How can a small helical protein grip a surface that offers only scattered patches of grease among polar and charged groups? Nonpolar side chains must find those patches, while any polar group stripped of water needs a new partner. This is the problem posed by our site on the release factor glutamine methyltransferase from Elusimicrobiota.

Target sequence: MPTISHVLQGAVQRLEAAGSDEPQANAQWLLAHVLGVSRTWVLANGGEPFPADKEALFSRLLARKEAGEPLSHIVGMQPFCGLDIRVTPDVLTPRPETEELVERCAAQFERQGRYTFLDMCTGSGCIAVALANKFPNAAVLAVDISAAALRVAQENARLHRVDTRIQFLQSDLWENVMGTFDLIISNPPYIPTAQLAGLTREVKHEPRLALDGGEDGYAVTRPLCEAADGYLNPGGLLALELCQGQPWPLARGLMEIGWKAEVKKDIFNIERFVFARRK

Starting minibinder, 69 residues: MSTREEALRRLFEALKELARRVLGKEAKEVVEEAQRIMPYSRSPEDLLARLLERFADNLRVARFLRSLQ

Co-folded model of the target and the binder:
């Protein structure tokens, strides 16, 4: 009878051979999912026998991962800021970099403050849900052009019991947005269109709308930033995630039109974030 | 003998290997703290929770530790 360790080792070898991303971590997460336990449990209990009644399910899910399907689609969720976020092919899977954006923004506000926050291009709602969870007196507007994405975001708000403090709005950026906000936060689509073909198999399963930043990568971020001033309360913050090479040109453009902007690096020392306030 | 103690030991060995790969220079402090608190931990999950509390202000370490949950 195989042990957890034997099954895990075999799964890691298969994922490596298939060219999967992070084969050890993904095998551990997949096994944890099938067994209904934590990844910690899998790491700690390798000597335990693998239950035979789980073999067929594990084999089917492992084959999906081998074919390049993202783990989050297979298990239906992604951890984000200490919360389990449901994901489907209709939304971008929450990224670790986006957690850093949320944490850096959260550090600038008082936990008990009465704020209004805007999550532009909300996708799964992960930013909106995380902020509503951290700030019990805040109201959040979560905006996306995709109605399918907003249905996922609404489900996540209900799952985390923050749905009464988040409004969901279908809008092409500012088109239907009214009001002013203490924080405008966004992880917008920023990948230049020509670069989409070079993405991994896993990323290609995600909606193009959530990835495609147009020809130069700024097709969404530029109009987002150009109108943002009219939607900020006095002292309000604009906060963006971008990819390497984009933060400084965007920050310089903002400074040219009167913003105080700064570029921040992520934990891997990559310029990733733009934070801006009006002077 | 091999219940709580064995599970904690297995987690510690996995943590040591993964931290060295992911955290580089910061792995030493995490591994040393894990070894120091392991006798006081009720379970592998409790050990991880204690580490997360200890390293809450170090975003890179916290992200690594959360990835083990």
């Amino acid at each position: 009878m195989p042990t957890i360790s034997h099954v895990l080792q075999g799964a890691v070898q298969r994922l490596e051979a298939a060219g999967s991303d992070e084969p050890q971590a993904n095998a551990q997460w997949l096994l944890a999912h099938v067994l209904g336990v934590s990844r910690t449990w899998v790491l700690a209990n390798g000597g335990e026998p693998f239950p035979a009644d789980k073999e067929a399910l594990f084999s089917r899910l492992l084959a999906r991962k081998e074919a390049g399907e993202p783990l989050s689609h297979i298990v239906g969720m992604q951890p984000f800021c200490g919360l389990d976020i449901r994901v489907t092919p209709d939304v971008l899977t929450p990224r670790p970099e986006t957690e850093e954006l949320v944490e850096r923004c959260a550090a600038q506000f008082e936990r008990q403050g009465r704020y209004t926050f805007l999550d532009m291009c909300t996708g799964s709602g992960c930013i909106a849900v995380a902020l509503a969870n951290k700030f019990p007196n805040a109201a959040v507007l979560a905006v996306d052009i995709s109605a399918a994405a907003l249905r996922v975001a609404q489900e996540n708000a209900r799952l985390h019991r923050v749905d009464t403090r988040i409004q969901f709005l279908q809008s092409d950026l500012w088109e239907n947005v009214m009001g002013t906000f203490d924080l405008i936060i966004s992880n917008p689509p920023y990948i230049p269109t020509a670069q989409l073909a070079g993405l991994t198999r896993e990323v290609k399963h995600e909606p193009r709308l959530a990835l495609d930043g147009g020809e130069d990568g700024y097709a969404v971020t530029r109009p987002l930033c150009e109108a943002a001033d009219g939607y900020l309360n006095p002292g309000g913050l604009l906060a963006l995630e971008l990819c390497q090479g984009q933060p400084w040109p965007l920050a310089r453009g903002l400074m040219e039109i009167g913003w105080k902007a700064e570029v921040k690096k992520d934990i891997f020392n990559i310029e990733r974030f733009v934070f801006a306030r009006r002077k | 003998m091999s219940t709580r103690e064995e599970a904690l030991r297995r987690l510690f060995e996995a943590l040591k290997e993964l931290a060295r790969r992911v955290l580089g220079k910061e792995a030493k402090e995490v591994v040393e703290e894990a070894q120091r608190i392991m006798p006081y931990s009720r379970s592998p999950e409790d050990l991880l929770a204690r580490l997360l509390e200890r390293f809450a202000d170090n975003l890179r370490v916290a992200r690594f530790l959360r990835s083990l949950q």

Every structure and outcome here is a computed prediction, and none comes from an experiment.

At the start, the binder's first helix lies across target T40, L43 and A44. Its fourth helix reaches target P96, E100 and I267, and its last three residues hydrogen-bond through their backbone to target R39 and T40. Each round edits the parent, meaning the best design so far, and is judged against it.

## Round 1: S2Q

Is there any binding benefit from S2Q, in the binder's opening loop?

Result: No predicted benefit, and no harm.

Serine has no steady contact here. The longer glutamine reaches target N45, resting against it and hydrogen-bonding both to it and to the backbone of target A44. Exposed hydrogen bonds may do little more than replace bonds to water. The parent stays.

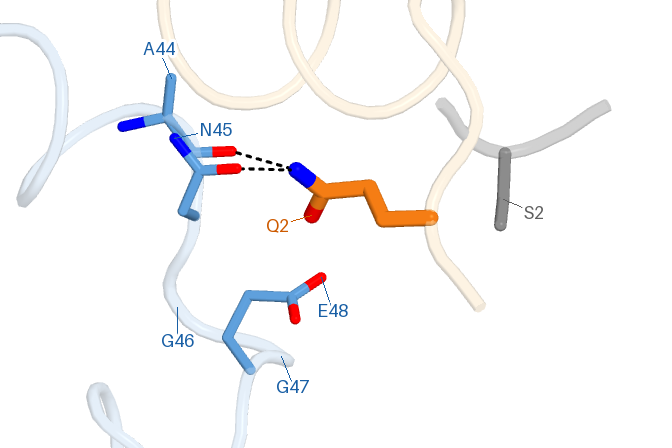
S2Q near target A44, N45, G46, G47 and E48, with the old side chain gray, the new one orange and target residues blue. The close-ups each come from a single predicted structure, whose polar contacts are dashed; the text goes by what most predictions agree on, which may be fewer bonds.

## Round 2: A7R

Would A7R, in helix 1, be a gain or a loss for binding?

Result: A predicted gain.

Alanine only grazes target A44 and N45, whereas arginine lies against both. Its long side chain probably covers surface that a methyl group cannot reach. A7R is carried forward.

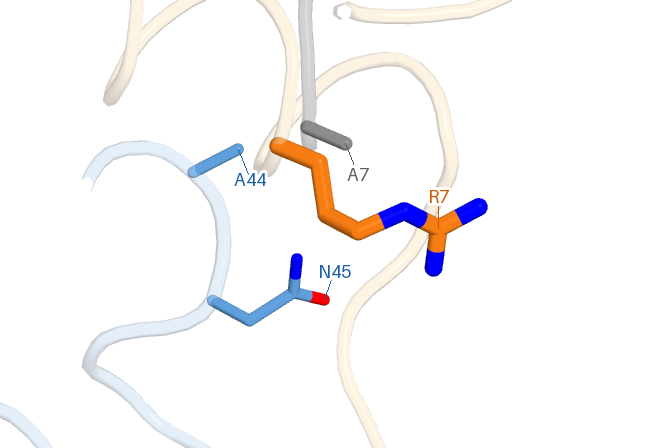
A7R beside target A44 and N45.

## Round 3: L11R and Q69R

Forgive a basic question, but what do L11R in helix 1 and Q69R at the tail do to affinity?

Result: They sharply reduce predicted affinity.

In the parent, binder L11 sits on target T40 and L43, and binder Q69 pairs its backbone with that of target R39. The variant cannot be placed reliably. Burying a charge at position 11 could be costly, as could adding one near target R39, but we cannot separate the two. Both are dropped.

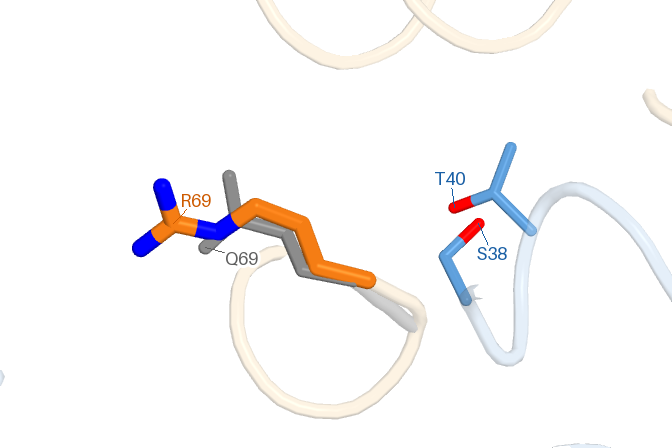
Q69R near target S38 and T40, with the variant laid onto the parent's pose.

## Round 4: S2Q and L59M

True or false: with S2Q in the opening loop and L59M in helix 4, the variant binds less tightly than the parent.

Result: False; it is predicted to bind more tightly.

In this parent, binder S2 already hydrogen-bonds to target E48. Glutamine reaches further, bonding to the backbones of target A44, G46, G47 and E48. Methionine rests on target E100, as leucine does. Meanwhile binder R7 gains a hydrogen bond to target N45 and a salt bridge to target E48, and binder R60 bonds to the backbone of target I267.

Q2 may work better now that R7 is present, though M59 could also contribute. Both edits are kept.

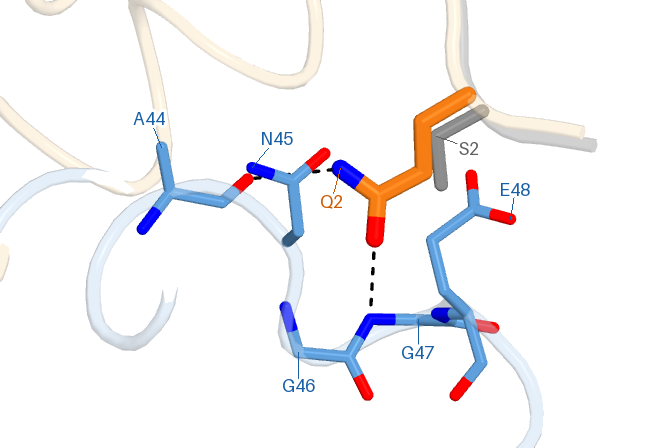
S2Q alongside target A44, N45, G46, G47 and E48.

## Round 5: R7E and L68V

Does binding benefit from R7E in helix 1 together with L68V at the end of helix 4?

Result: No. The pair is a large predicted liability.

No trustworthy pose emerges. Glutamate puts a negative charge where arginine pairs with target E48, inviting repulsion. Valine, branched close to the backbone, suits helices less than leucine and might disturb the bonds from binder L68 to target T40. Either edit could be responsible, and neither is kept.

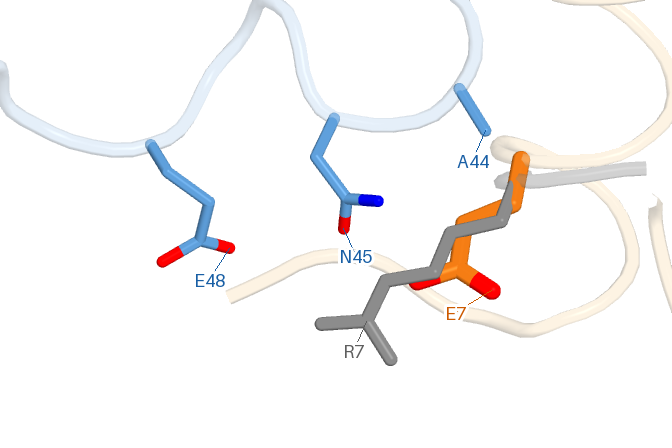
R7E near target A44, N45 and E48.

## Round 6: R60A and L68A

Would trimming two helix 4 residues, R60A and L68A, be a gain or a loss?

Result: A large loss in predicted binding.

The parent uses R60 to hold target I267 and L68 to hold target T40, so the edits touch separate parts of the site. With the variant's position uncertain, we cannot say which gives way. The parent stands.

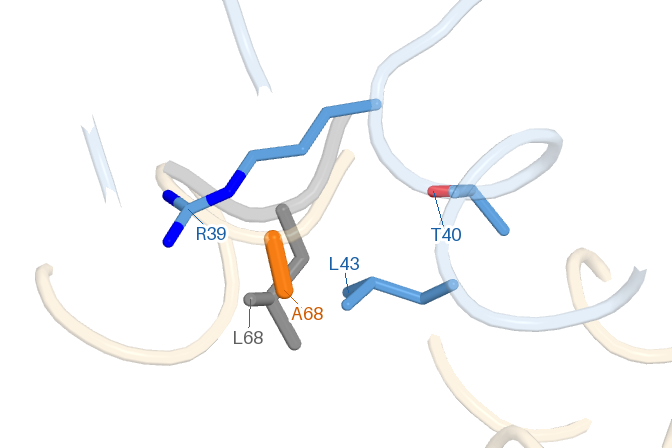
L68A near target R39, T40 and L43.

## Round 7: R7K

What does R7K, in helix 1, do to affinity?

Result: It leaves computed affinity about where it is.

Lysine retains arginine's packing against target A44 and N45 and the hydrogen bond to the latter, but lacks the salt bridge to target E48. That particular bridge therefore seems dispensable when a long, positive side chain remains. The parent keeps R7.

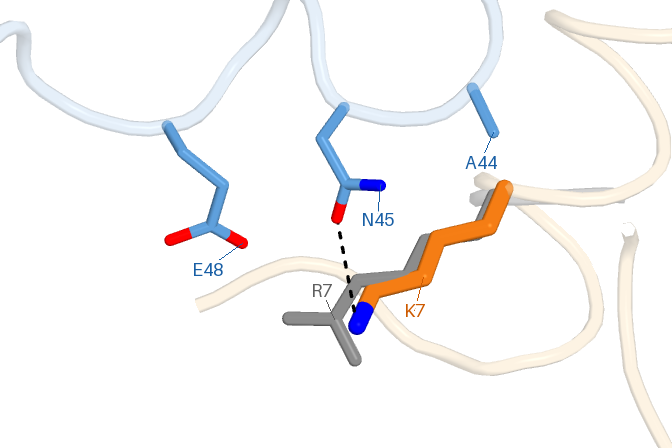
R7K beside target A44, N45 and E48.

## Round 8: L68A

True or false: the variant with L68A alone binds less tightly than the parent.

Result: True, it is predicted to bind far less tightly.

The model finds no dependable placement. Binder L68 bonds to target T40 through its backbone, which alanine also has, so the contacts do not explain this. Perhaps leucine's bulk holds the helix end in position. This edit, again discarded, would suffice to explain round 6, leaving the effect of R60A unknown.

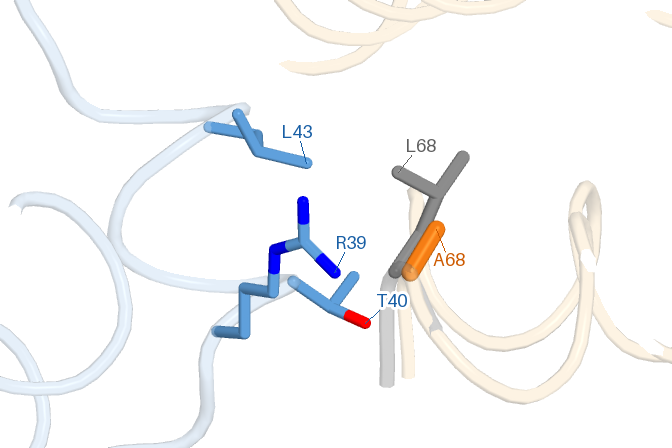
L68A with target R39, T40 and L43.

## Round 9: V22K and R60K

Any binding benefit from V22K in helix 1 and R60K in helix 4?

Result: Yes, a predicted benefit.

Valine makes no lasting contact, but binder K22 forms a salt bridge with target E22. Binder K60 stays against target I267 while giving up arginine's hydrogen bond. The new charge pair is a plausible cause, although neither edit is tested alone. Both join the parent.

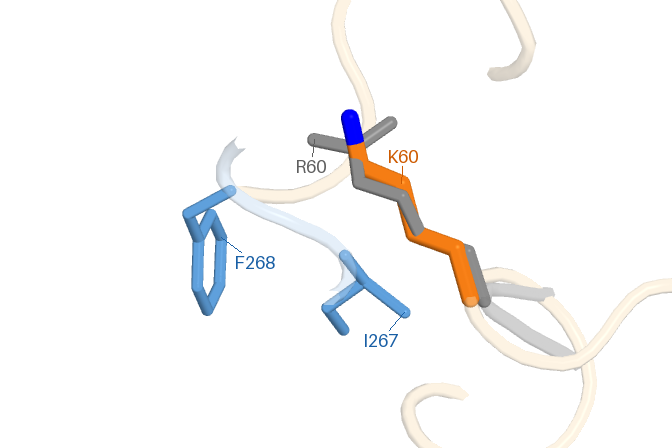
R60K beside target I267 and F268.

## Round 10: M1R, L11F and L18I

Would M1R at the chain's start, with L11F and L18I in helix 1, be a gain or a loss?

Result: A gain in modelled binding.

Binder M1 merely brushes target E48, while R1 settles on target P49. F11 keeps leucine's contacts with target T40 and L43 and adds target A44. Binder L18 skims target R39 and L43, whereas I18 packs against that leucine.

Each edit appears to improve the fit, so none takes sole credit. All three are carried forward.

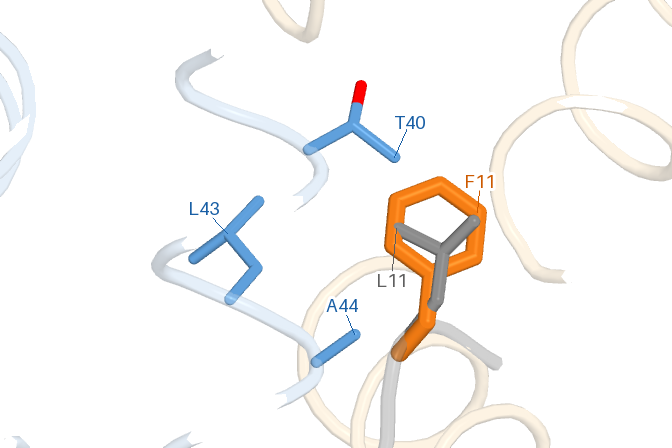
L11F against target T40, L43 and A44.

## Round 11: R1M and I18A

Another simple question: what happens to affinity with the reversal R1M and the helix 1 edit I18A?

Result: Predicted affinity falls.

Methionine leaves target P49 and scarcely reaches target E48, and alanine loses isoleucine's hold on target L43. Nearby, binder R21 trades its hydrogen bond to target Q24 for simple packing. This suggests that at least one of the two edited side chains matters. The parent keeps R1 and I18.

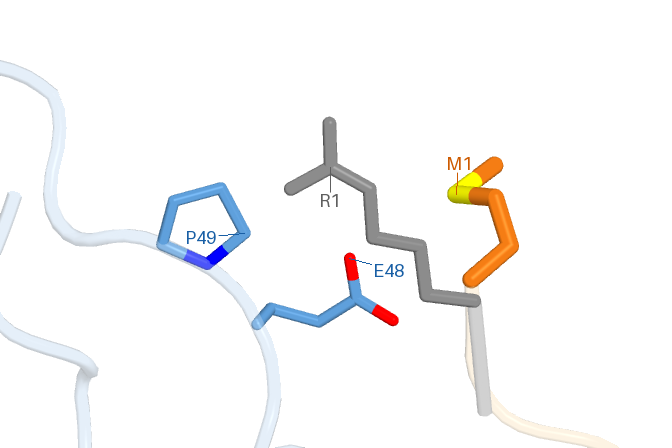
R1M near target E48 and P49.

## Round 12: F11S

True or false: F11S, in helix 1, makes the binder hold less tightly than the parent.

Result: True, and the predicted drop is large.

Phenylalanine covers target T40, L43 and A44; with serine, there is no convincing bound arrangement. A small polar group presumably cannot replace the ring on this largely nonpolar patch. F11 stays.

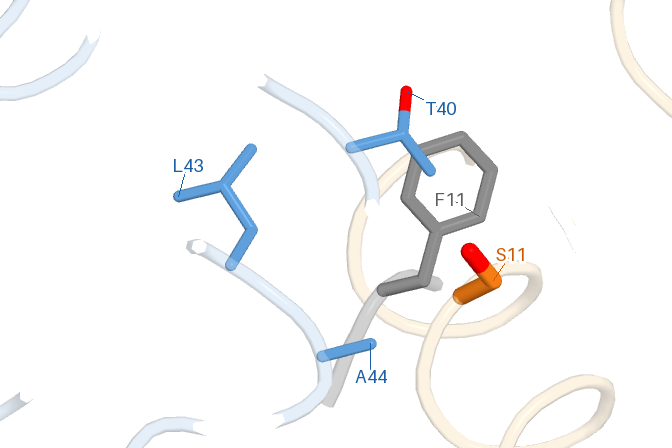
F11S at target T40, L43 and A44.

## Round 13: R7E

Is there any binding benefit from R7E by itself?

Result: None. It is a predicted liability.

Glutamate still touches target N45 but loses the hydrogen bond to it and the salt bridge to target E48. The opening loop loosens too: binder R1 leaves target P49, and binder Q2 loses its packing on target N45 and its bond to the backbone of target G47.

Since lysine manages without the bridge, repulsion from target E48 is a likelier explanation than the missing bridge alone. The edit is dropped.

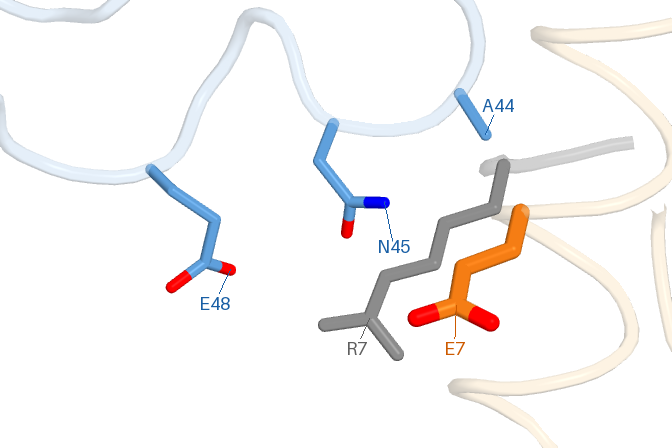
R7E beside target A44, N45 and E48.

## Round 14: R1E, F11W and L48F

Would R1E in the opening loop, F11W in helix 1 and L48F in helix 3 be a gain or a loss?

Result: A large predicted loss.

Binder E1 gives up target P49 and hardly meets target E48, a like charge. W11 touches the same residues as phenylalanine, and binder F48, like leucine, only grazes target T40. Binder R7 also loses its hydrogen bond to target N45. Repulsion or crowding by the larger rings could be at work, but no edit is isolated. The parent stands.

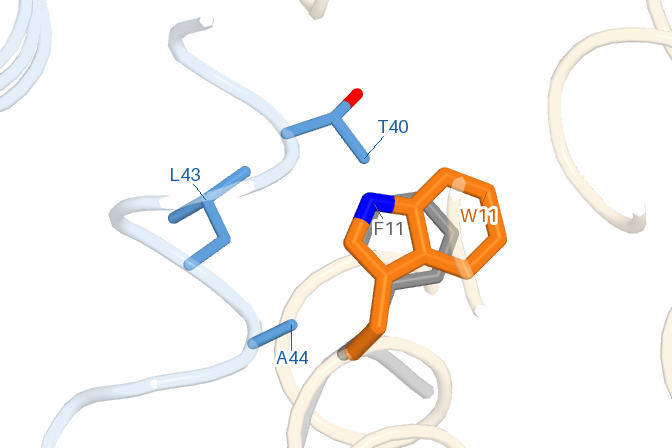
F11W against target T40, L43 and A44.

## What this target wants

The best design comes from round 10 and is predicted to bind far better than the start. It carries M1R, S2Q, A7R, L11F, L18I, V22K, L59M and R60K.

Final sequence: RQTREERLRRFFEALKEIARRKLGKEAKEVVEEAQRIMPYSRSPEDLLARLLERFADNMKVARFLRSLQ

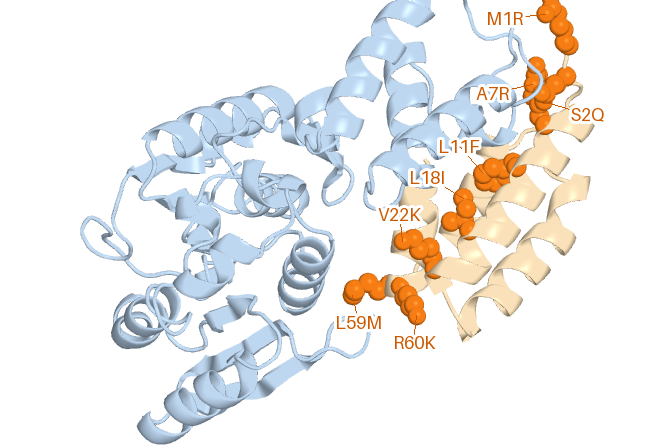
The final complex, with the target pale blue, the binder pale orange and side chains that differ from the start as orange spheres.

The predictions favor a nonpolar center, with phenylalanine at binder position 11 over target T40, L43 and A44, accompanied by binder A14 and I18. They also favor leucine at binder position 68, within the tail whose backbone bonds to target R39 and T40, and a long positive side chain, arginine or lysine, at position 7 near target N45 and E48.

Binder R1, Q2, I18, K22, M59 and K60 belong to favored combinations, so their individual worth is less certain. Binder R63 pairs with target E100 but is never tested.

The clearest things to avoid, by these predictions, are a small polar residue at binder position 11, alanine at 68 and a negative charge at 7.